The target is the S23 ribosomal protein from Veillonellaceae.

Target sequence: MNYRRMIVWQKAMQLIDMTYDVVWRLPSEELYALSSQMRRAVVSIASNIAEGTGRGTDKDLRHFMTIARGSATELETQFLICLRLHYMTAEEIRPCMLLLDEIRRMLTILSIRGKA

Starting minibinder sequence: SEEEEAKRFAEDLREYVERAKSLIDLLSKIRKEIEGDEEKEEEAERIDSNIDGLAAFVEEANEILDEYEEEKAKQ

The two are predicted to dock like this:
Amino acid sequence: MNYRRMIVWQKAMQLIDMTYDVVWRLPSEELYALSSQMRRAVVSIASNIAEGTGRGTDKDLRHFMTIARGSATELETQFLICLRLHYMTAEEIRPCMLLLDEIRRMLTILSIRGKA
Amino acid sequence: SEEEEAKRFAEDLREYVERAKSLIDLLSKIRKEIEGDEEKEEEAERIDSNIDGLAAFVEEANEILDEYEEEKAKQ
């Protein structure tokens, strides 16, 4: 199946746009730390969705969806760190957190199907 | 080759596991700092949920790595 038509991949691409928009708000000392890590994590979600669905086996689907789910949880943690460090407000991170919740639910379903 | 791809995937997965463990450690320290603070109840719930998600990932990733090591040992 073409991953570009998958809702979860489209939402992951949307999350990339949203994450890149907000990480510019981080202090310059975070440029090579938290900001870089958040950009890597969000890109990892989309790229692993594409890799897992592009390979065509249930084993690869399980493997890459597991990584994508781990990356999604890592990114959520990084947004919570931003909140705790007062880099962002709860209102500012809410849209990303809601989209992350949707993506994680879809990835869990896909990783379970890969185990079958 | 298939063997080289599996090795690279396993090494990448180990890196994800180590990052997840580091985040669990950090979140656990924060969770202890806010223990008993009623004003931070929502934050505590989010931390607990994130720790659970990272732990579930580590558990699943270790299953995949164990399967890889078993397959490698048969060769």
């Amino acid at each position: 199946m073409n991953y570009r038509r998958m809702i979860v991949w489209q939402k992951a691409m949307q999350l990339i746009d949203m994450t890149y928009d907000v990480v510019w708000r981080l202090p310059s000392e975070e440029l090579y730390a938290l900001s870089s890590q958040m950009r890597r994590a969000v890109v990892s979600i989309a790229s692993n969705i594409a890799e897992g669905t592009g390979r065509g086996t249930d084993k690869d689907l399980r493997h890459f969806m597991t990584i994508a789910r781990g990356s999604a949880t890592e990114l959520e943690t990084q947004f919570l760190i931003c909140l705790r460090l007062h880099y962002m407000t709860a209102e500012e991170i809410r849209p990303c957190m809601l989209l992350l919740d949707e993506i994680r639910r879809m990835l869990t379903i896909l990783s379970i199907r890969g185990k079958a | 080759s298939e063997e080289e791809e599996a090795k690279r995937f396993a090494e990448d997965l180990r890196e994800y596991v180590e990052r997840a463990k580091s985040l669990i450690d950090l979140l656990s320290k924060i969770r202890k700092e806010i223990e008993g603070d009623e004003e931070k109840e929502e934050e505590a719930e989010r931390i607990d949920s994130n720790i659970d998600g990272l732990a579930a990932f580590v558990e699943e990733a270790n299953e995949i790595l164990d399967e890889y090591e078993e397959e490698k040992a048969k060769q």

All structures and binding effects described here are computed and would need to be confirmed by experiment.

The first mutant combines L13->I, I30->S, E33->V and E60->Y. In the starting design, which is the initial baseline, binder L13 rests on target I67, I30 and E33 both engage target R84, and E60 forms salt bridges with target R62 and K115 while touching T66. The variant is predicted to bind far less strongly. It cannot be placed reliably on the target. Losing charge pairs at both ends of the interface may contribute, but the changes cannot be separated.

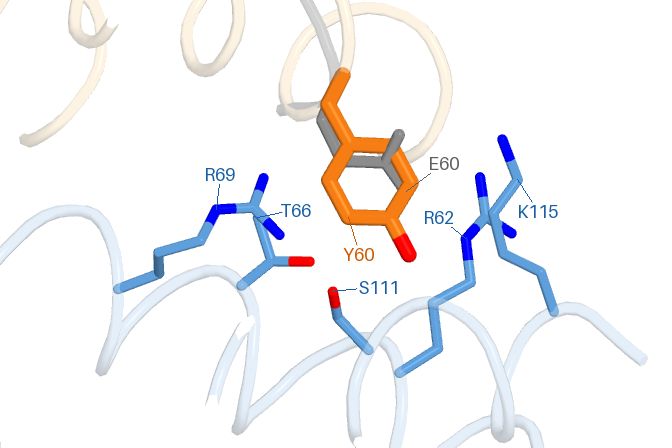
E60->Y is overlaid on the baseline pose, with the old side chain in gray, the new one in orange and target R62, T66, R69 and K115 in blue. Here and below, any dashes link polar atoms that lie close in one sampled model; the description keeps to bonds found in a majority of the models.

The next mutant carries I30->D, E60->R, I64->L and E67->Q. Binder I30 lies against target R84, E60 pairs with target R62 and K115, I64 contacts target H63 and T66, and E67 also pairs with R62. Affinity is estimated to be much lower than that of the baseline. No dependable bound structure emerges. Exchanging two acids for a basic and a neutral residue plausibly suits the positive patch around target R62 poorly.

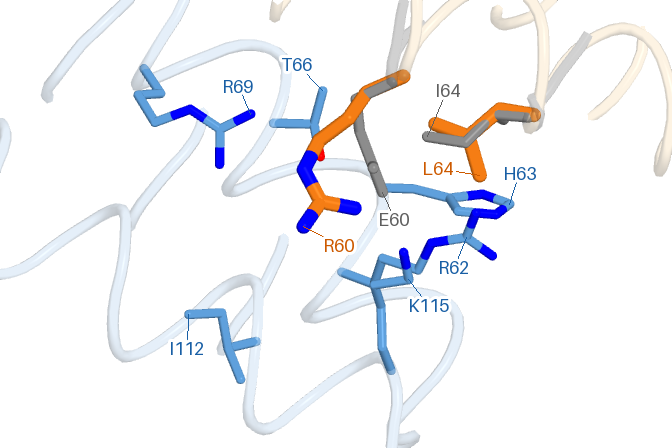
E60->R and I64->L are overlaid on the baseline pose beside target R62, H63, T66 and K115.

I30->V shortens a side chain in the binder's first helix that leans on target R84. The modeled complex suggests that this loosens binding. Valine still reaches R84, while elsewhere binder N50 gains contact with target L80 and binder L13 loses contact with target I67. The smaller side chain may cover less of the arginine's aliphatic stem.

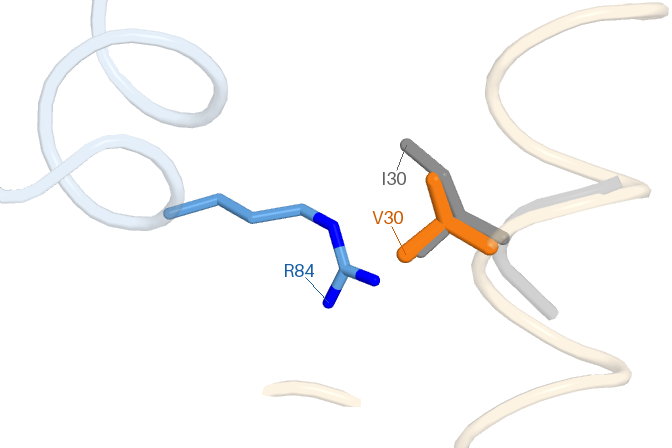
I30->V is shown with target R84.

L26->I moves the branch point of a first-helix residue that touches target I81. The change has a neutral influence on predicted binding and is not kept. Isoleucine makes no persistent target contact, and the salt bridge from binder E60 to target R62 also disappears, suggesting that neither interaction is essential.

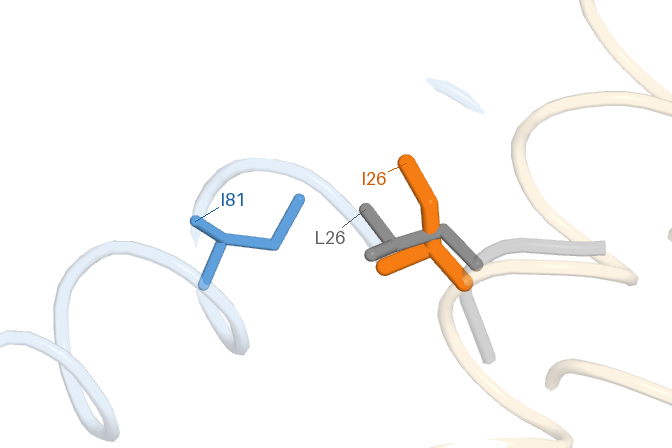
L26->I is shown with target I81.

E5->W replaces a glutamate near the binder's N terminus that forms a salt bridge with target R55. In terms of predicted binding, this is a step backward from the baseline. The mutant's position on the target is uncertain, so the tryptophan's contacts are unknown. Loss of the charge pair is a reasonable explanation, as is the added bulk.

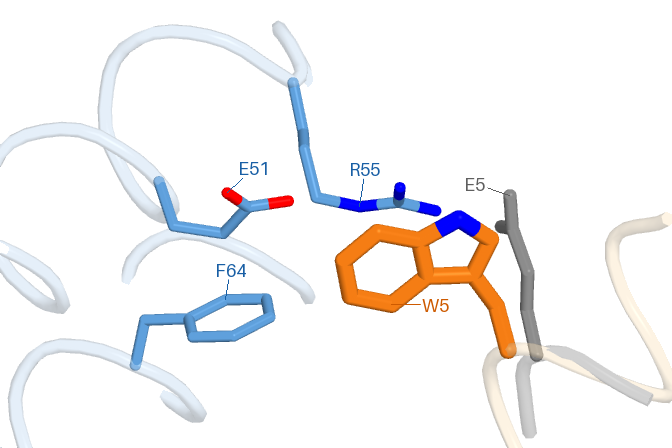
E5->W is shown with target E51, R55 and F64.

E67->D keeps the charge but shortens a second-helix side chain that pairs with target R62. Computed binding after the change is tentatively reduced. Aspartate only grazes R62, and binder L23 loses contact with target T77. The shorter reach may account for the weakened pairing, though it need not be the cause of the outcome.

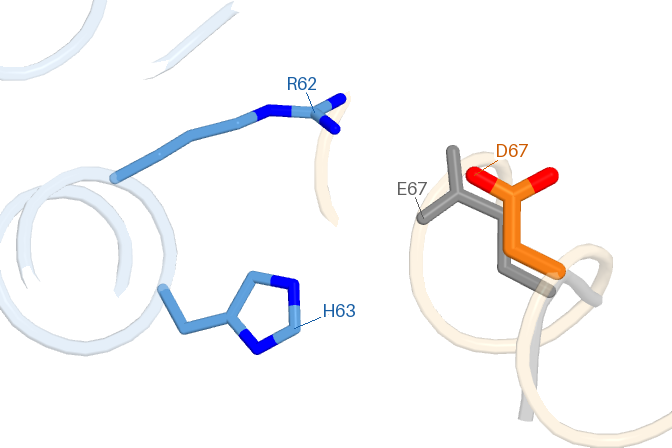
E67->D is shown with target R62 and H63.

L13->Q, R19->E, N50->D and L54->R together alter the middle of both helices. Binder L13 touches target I67, and R19 pairs with target E74 while lying against the like-charged R40. Binder N50 and L54 rest on target E76 and T73, respectively. The variant is expected to bind much less strongly. Its binding mode is unresolved. The new acids would sit near target E74 and E76, and two leucines become polar, so both repulsion and lost hydrophobic contact are plausible.

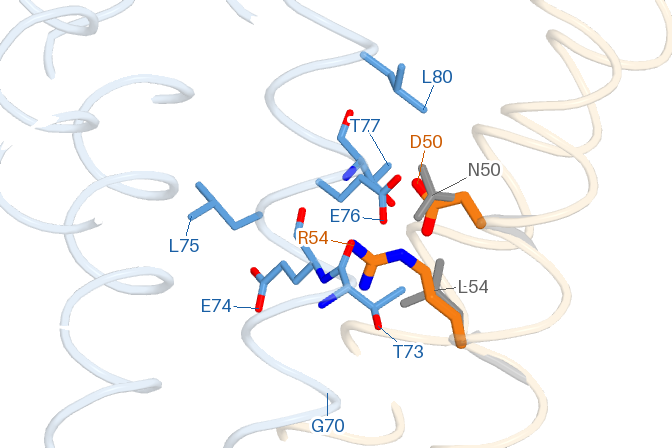
L54->R and N50->D are overlaid on the baseline pose beside target T73, E74, E76 and T77.

E33->W puts a large aromatic residue late in the first helix, where glutamate forms a salt bridge with target R84. Estimated affinity falls far below that of the baseline. The model gives no trustworthy arrangement of the two chains. R84 may need an acidic partner here, or the indole may simply fit poorly.

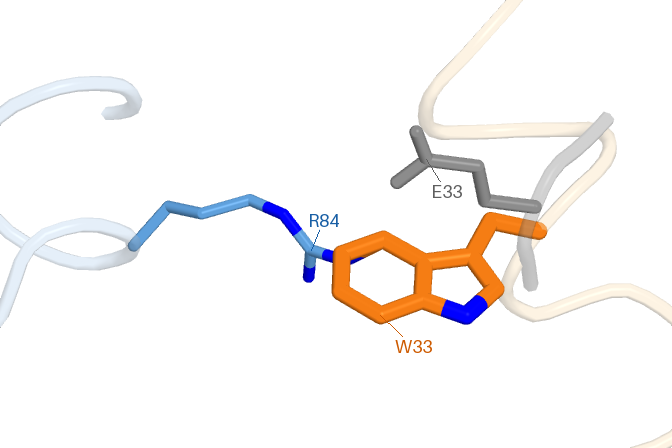
E33->W is shown with target R84.

Y16->H changes a first-helix residue that hydrogen-bonds to target S44 and lies against target I67. The modeled complex suggests tighter binding, and this mutant becomes the baseline. Histidine keeps the I67 contact and hydrogen-bonds to target S71 in place of S44. A smaller ring with polar nitrogens may better fit this boundary between hydrophobic and hydroxyl-bearing side chains.

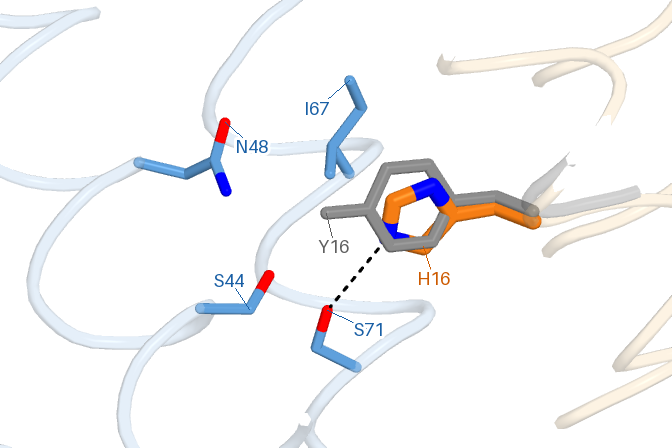
Y16->H is shown with target S44, N48, I67 and S71.

L54->H replaces a second-helix leucine that sits against target T73. The change is predicted to favor binding strongly and is carried forward with H16. Histidine retains the T73 contact and adds a hydrogen bond to target T77. Binder N50 also gains a hydrogen bond to the T73 backbone, and binder I64 now touches target R62. The likely advantage is that imidazole can both pack against threonines and bond to their hydroxyls, whereas leucine can only pack. The gain comes despite the loss of two links, from binder H16 to target S71 and from binder E43 to target R84.

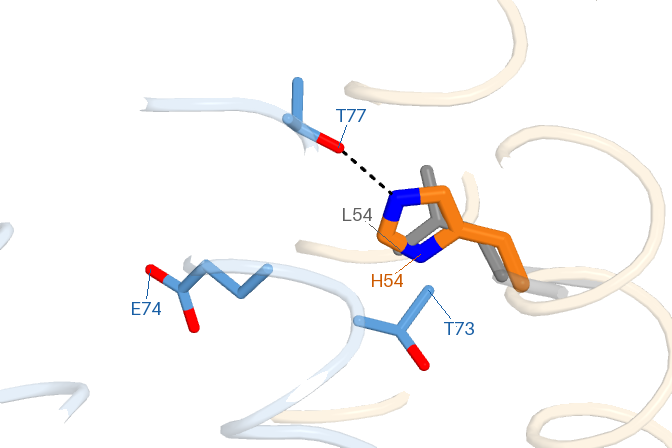
L54->H is shown with target T73, E74 and T77.

The next mutant combines L23->V, E33->P, E63->G and E67->G. Binder L23 contacts target E74 and T77, E33 pairs with target R84, E63 with target R62 and K115, and E67 with R62. For predicted binding, the combination is a large step backward. No reliable complex is obtained. The changes remove several salt-bridging acids, and proline and glycine tend to destabilize helices, so the binder's fold may suffer along with its interface.

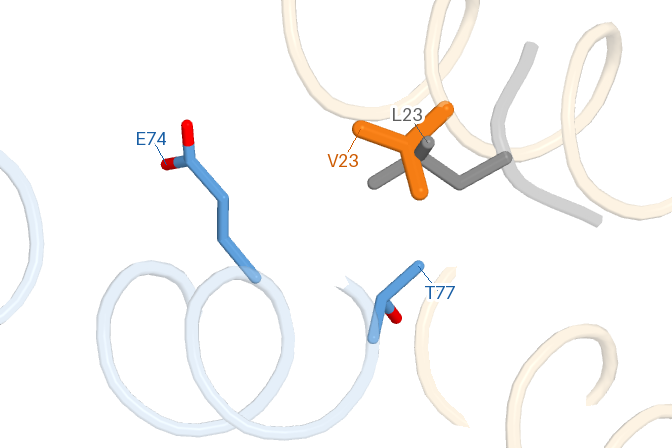
L23->V is shown with target E74 and T77.

A56->D adds a negative charge to the second helix, where alanine makes only glancing contact with target R69. Computed binding is tentatively unchanged, and the baseline stands. Aspartate hardly reaches R69 either, which suggests that this position is too peripheral for the opposite charges to pair usefully.

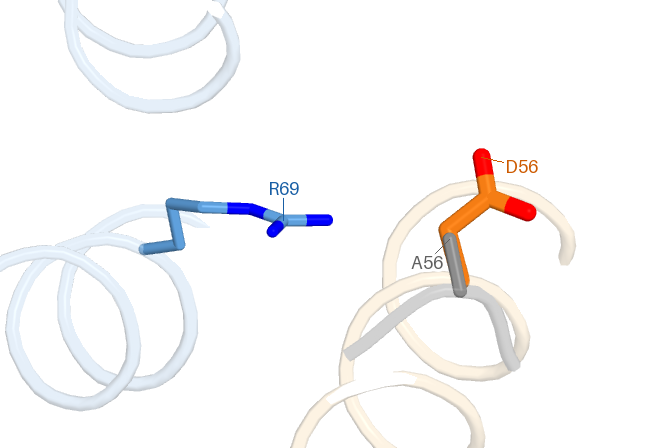
A56->D is shown with target R69.

L23->F, E42->K, R46->Q and I47->M are made together. Binder L23 lies on target E74 and T77 and R46 on target L80, while binder E42 and I47 just brush target R94 and L80, respectively. The variant is predicted to bind about as strongly as the baseline and is not retained. F23, Q46 and M47 reproduce the contacts of the residues they replace, and K42 has no stable partner. The largely unaltered contact pattern probably explains the result.

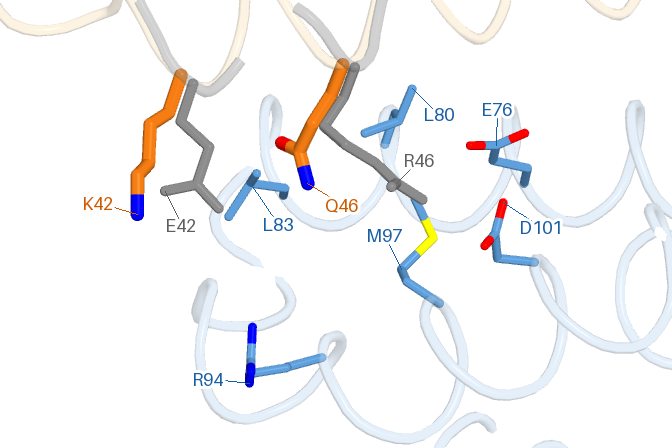
R46->Q and E42->K are shown with target L80, L83, R94 and M97.

Another mutant carries L23->N, I30->F, R46->W and S49->G. In the baseline, binder L23 touches target E74 and T77, I30 touches target R84, R46 touches target L80, and S49 skims target R104. Affinity is estimated to be higher, and all four changes enter the baseline. W46 spreads across target L80, L83, A90, I93, R94 and M97. N23 keeps the T77 contact, F30 stays against R84, G49 has no lasting contact, and binder R19 gains packing against target E74. Burial of the indole in a mostly hydrophobic patch is the most plausible source of the gain, although no mutant isolates it.

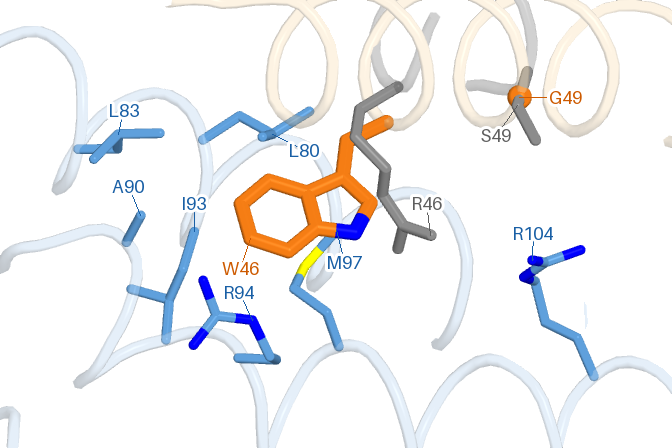
R46->W and S49->G are shown with target L80, L83, A90, I93, R94, M97 and R104.

E60->I replaces a second-helix glutamate that pairs with target R62 and K115 and rests on T66. The modeled complex suggests essentially no change in binding, so E60 stays. Isoleucine keeps the T66 contact and gives up the salt bridges. These may be dispensable because binder E63 can serve the same two basic residues, or hydrophobic packing may offset their loss.

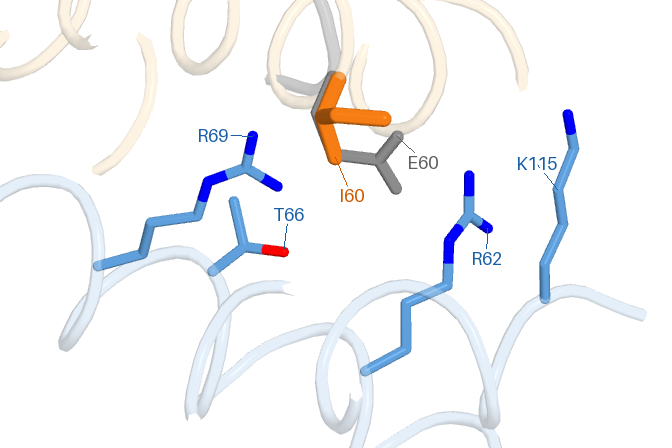
E60->I is shown with target R62, T66, R69 and K115.

L26->F enlarges the first-helix residue that contacts target I81. Its influence on predicted binding is neutral, and leucine is retained. Phenylalanine reaches target T77 and R84 as well as I81, so the wider contact does not account for the outcome. Together with L26->I, this suggests a position that tolerates hydrophobic residues of several shapes.

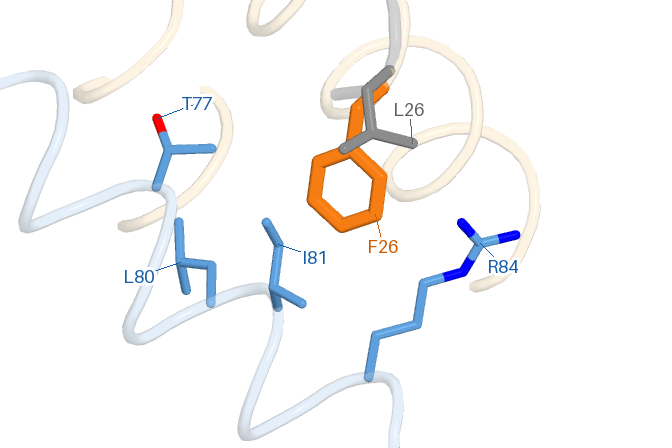
L26->F is shown with target T77, L80, I81 and R84.

E42->Q neutralizes a residue early in the second helix that, in the current baseline, lies along target R94 and forms a salt bridge with it. In terms of predicted binding, this is neither a gain nor a loss, and the change is not adopted. Glutamine hydrogen-bonds to R94, which may be an adequate substitute for the charge pair.

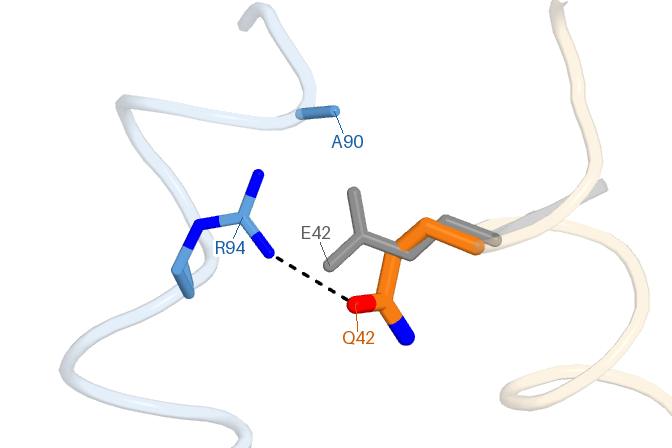
E42->Q is shown with target A90 and R94.

E67->A removes one of the binder carboxylates paired with target R62. Computed binding appears unchanged, and the baseline keeps E67. Alanine makes no sustained contact with the target, so this salt bridge seems expendable here. Its loss is therefore an incomplete explanation for the earlier E67->D result, which may instead reflect aspartate's lower helix propensity or the different baseline.

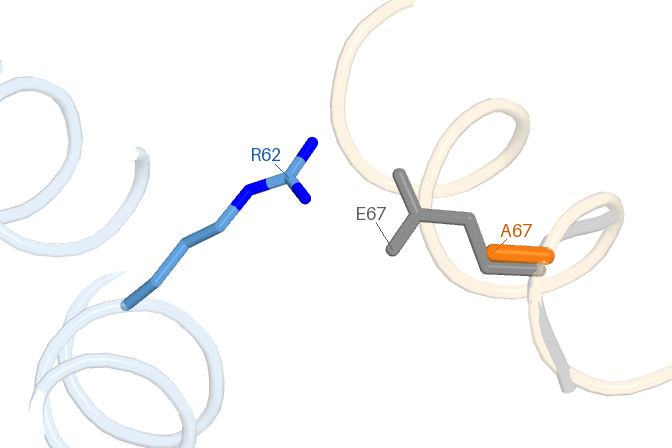
E67->A is shown with target R62.

L13->R, E42->R, I64->P and E67->D are combined in one mutant. Binder L13 touches target I67, E42 pairs with target R94, I64 lies against target R62, H63 and T66, and E67 pairs with R62. The variant is predicted to bind less strongly. Binder R13 shifts to target H63, and R42 pairs with target E91 but approaches the like-charged R94. P64 makes only a backbone hydrogen bond to R62, and D67 has no stable partner. Binder F9 leaves I67 and gains contact with target K59 and D60, binder E5 comes near that same acidic D60, and binder E60 loses its bridge to R62. Proline may distort the second helix and displace this end of the interface, but the other changes could also contribute.

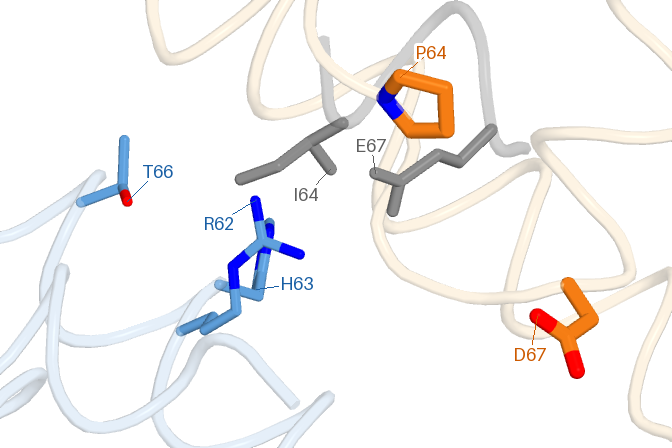
I64->P and E67->D are shown with target R62, H63 and T66.

The best design overall carries Y16->H, L23->N, I30->F, R46->W, S49->G and L54->H. Its interface is modeled with confidence, and it is predicted to bind far more strongly than the starting design.

Final sequence: SEEEEAKRFAEDLREHVERAKSNIDLLSKFRKEIEGDEEKEEEAEWIDGNIDGHAAFVEEANEILDEYEEEKAKQ

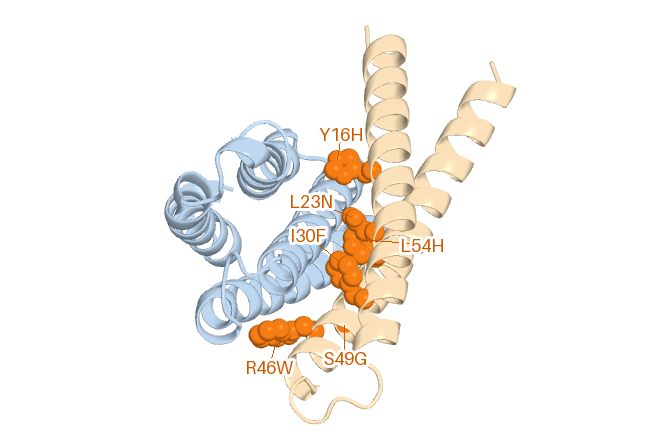
The final complex is shown with the target in pale blue, the binder in pale orange and the side chains that differ from the start as orange spheres.

The predictions favor a binder whose two helices combine hydrophobic packing with well-placed hydrogen bonds. The clearest single gains come from histidine at binder position 54, against target T73 and T77, and at position 16, against target I67. In the final model, binder N50 extends the polar center with hydrogen bonds to target T73, E76 and T77, and binder R19 pairs with target E74. On one side, binder F9, L13, F57 and I64 provide hydrophobic cover for the target surface from H63 to G70. On the other, binder W46 occupies the patch around target L80, L83, I93 and M97, and binder F30 lies against target R84, although these two are supported only as a set with N23 and G49.

Glutamates are favored opposite the target's outlying arginines, notably binder E33 at target R84 and binder E5 at target R55, though each is tested alone only against tryptophan. The binder acids at 42, 60 and 67 can individually give way to glutamine, isoleucine and alanine, respectively, and position 26 accepts other hydrophobic residues. The predictions disfavor tryptophan at 5 or 33, valine at 30 and aspartate at 67. On the weaker evidence of combined changes, they also disfavor removing several salt bridges at once, placing acids opposite target E74 and E76, and introducing proline into either helix.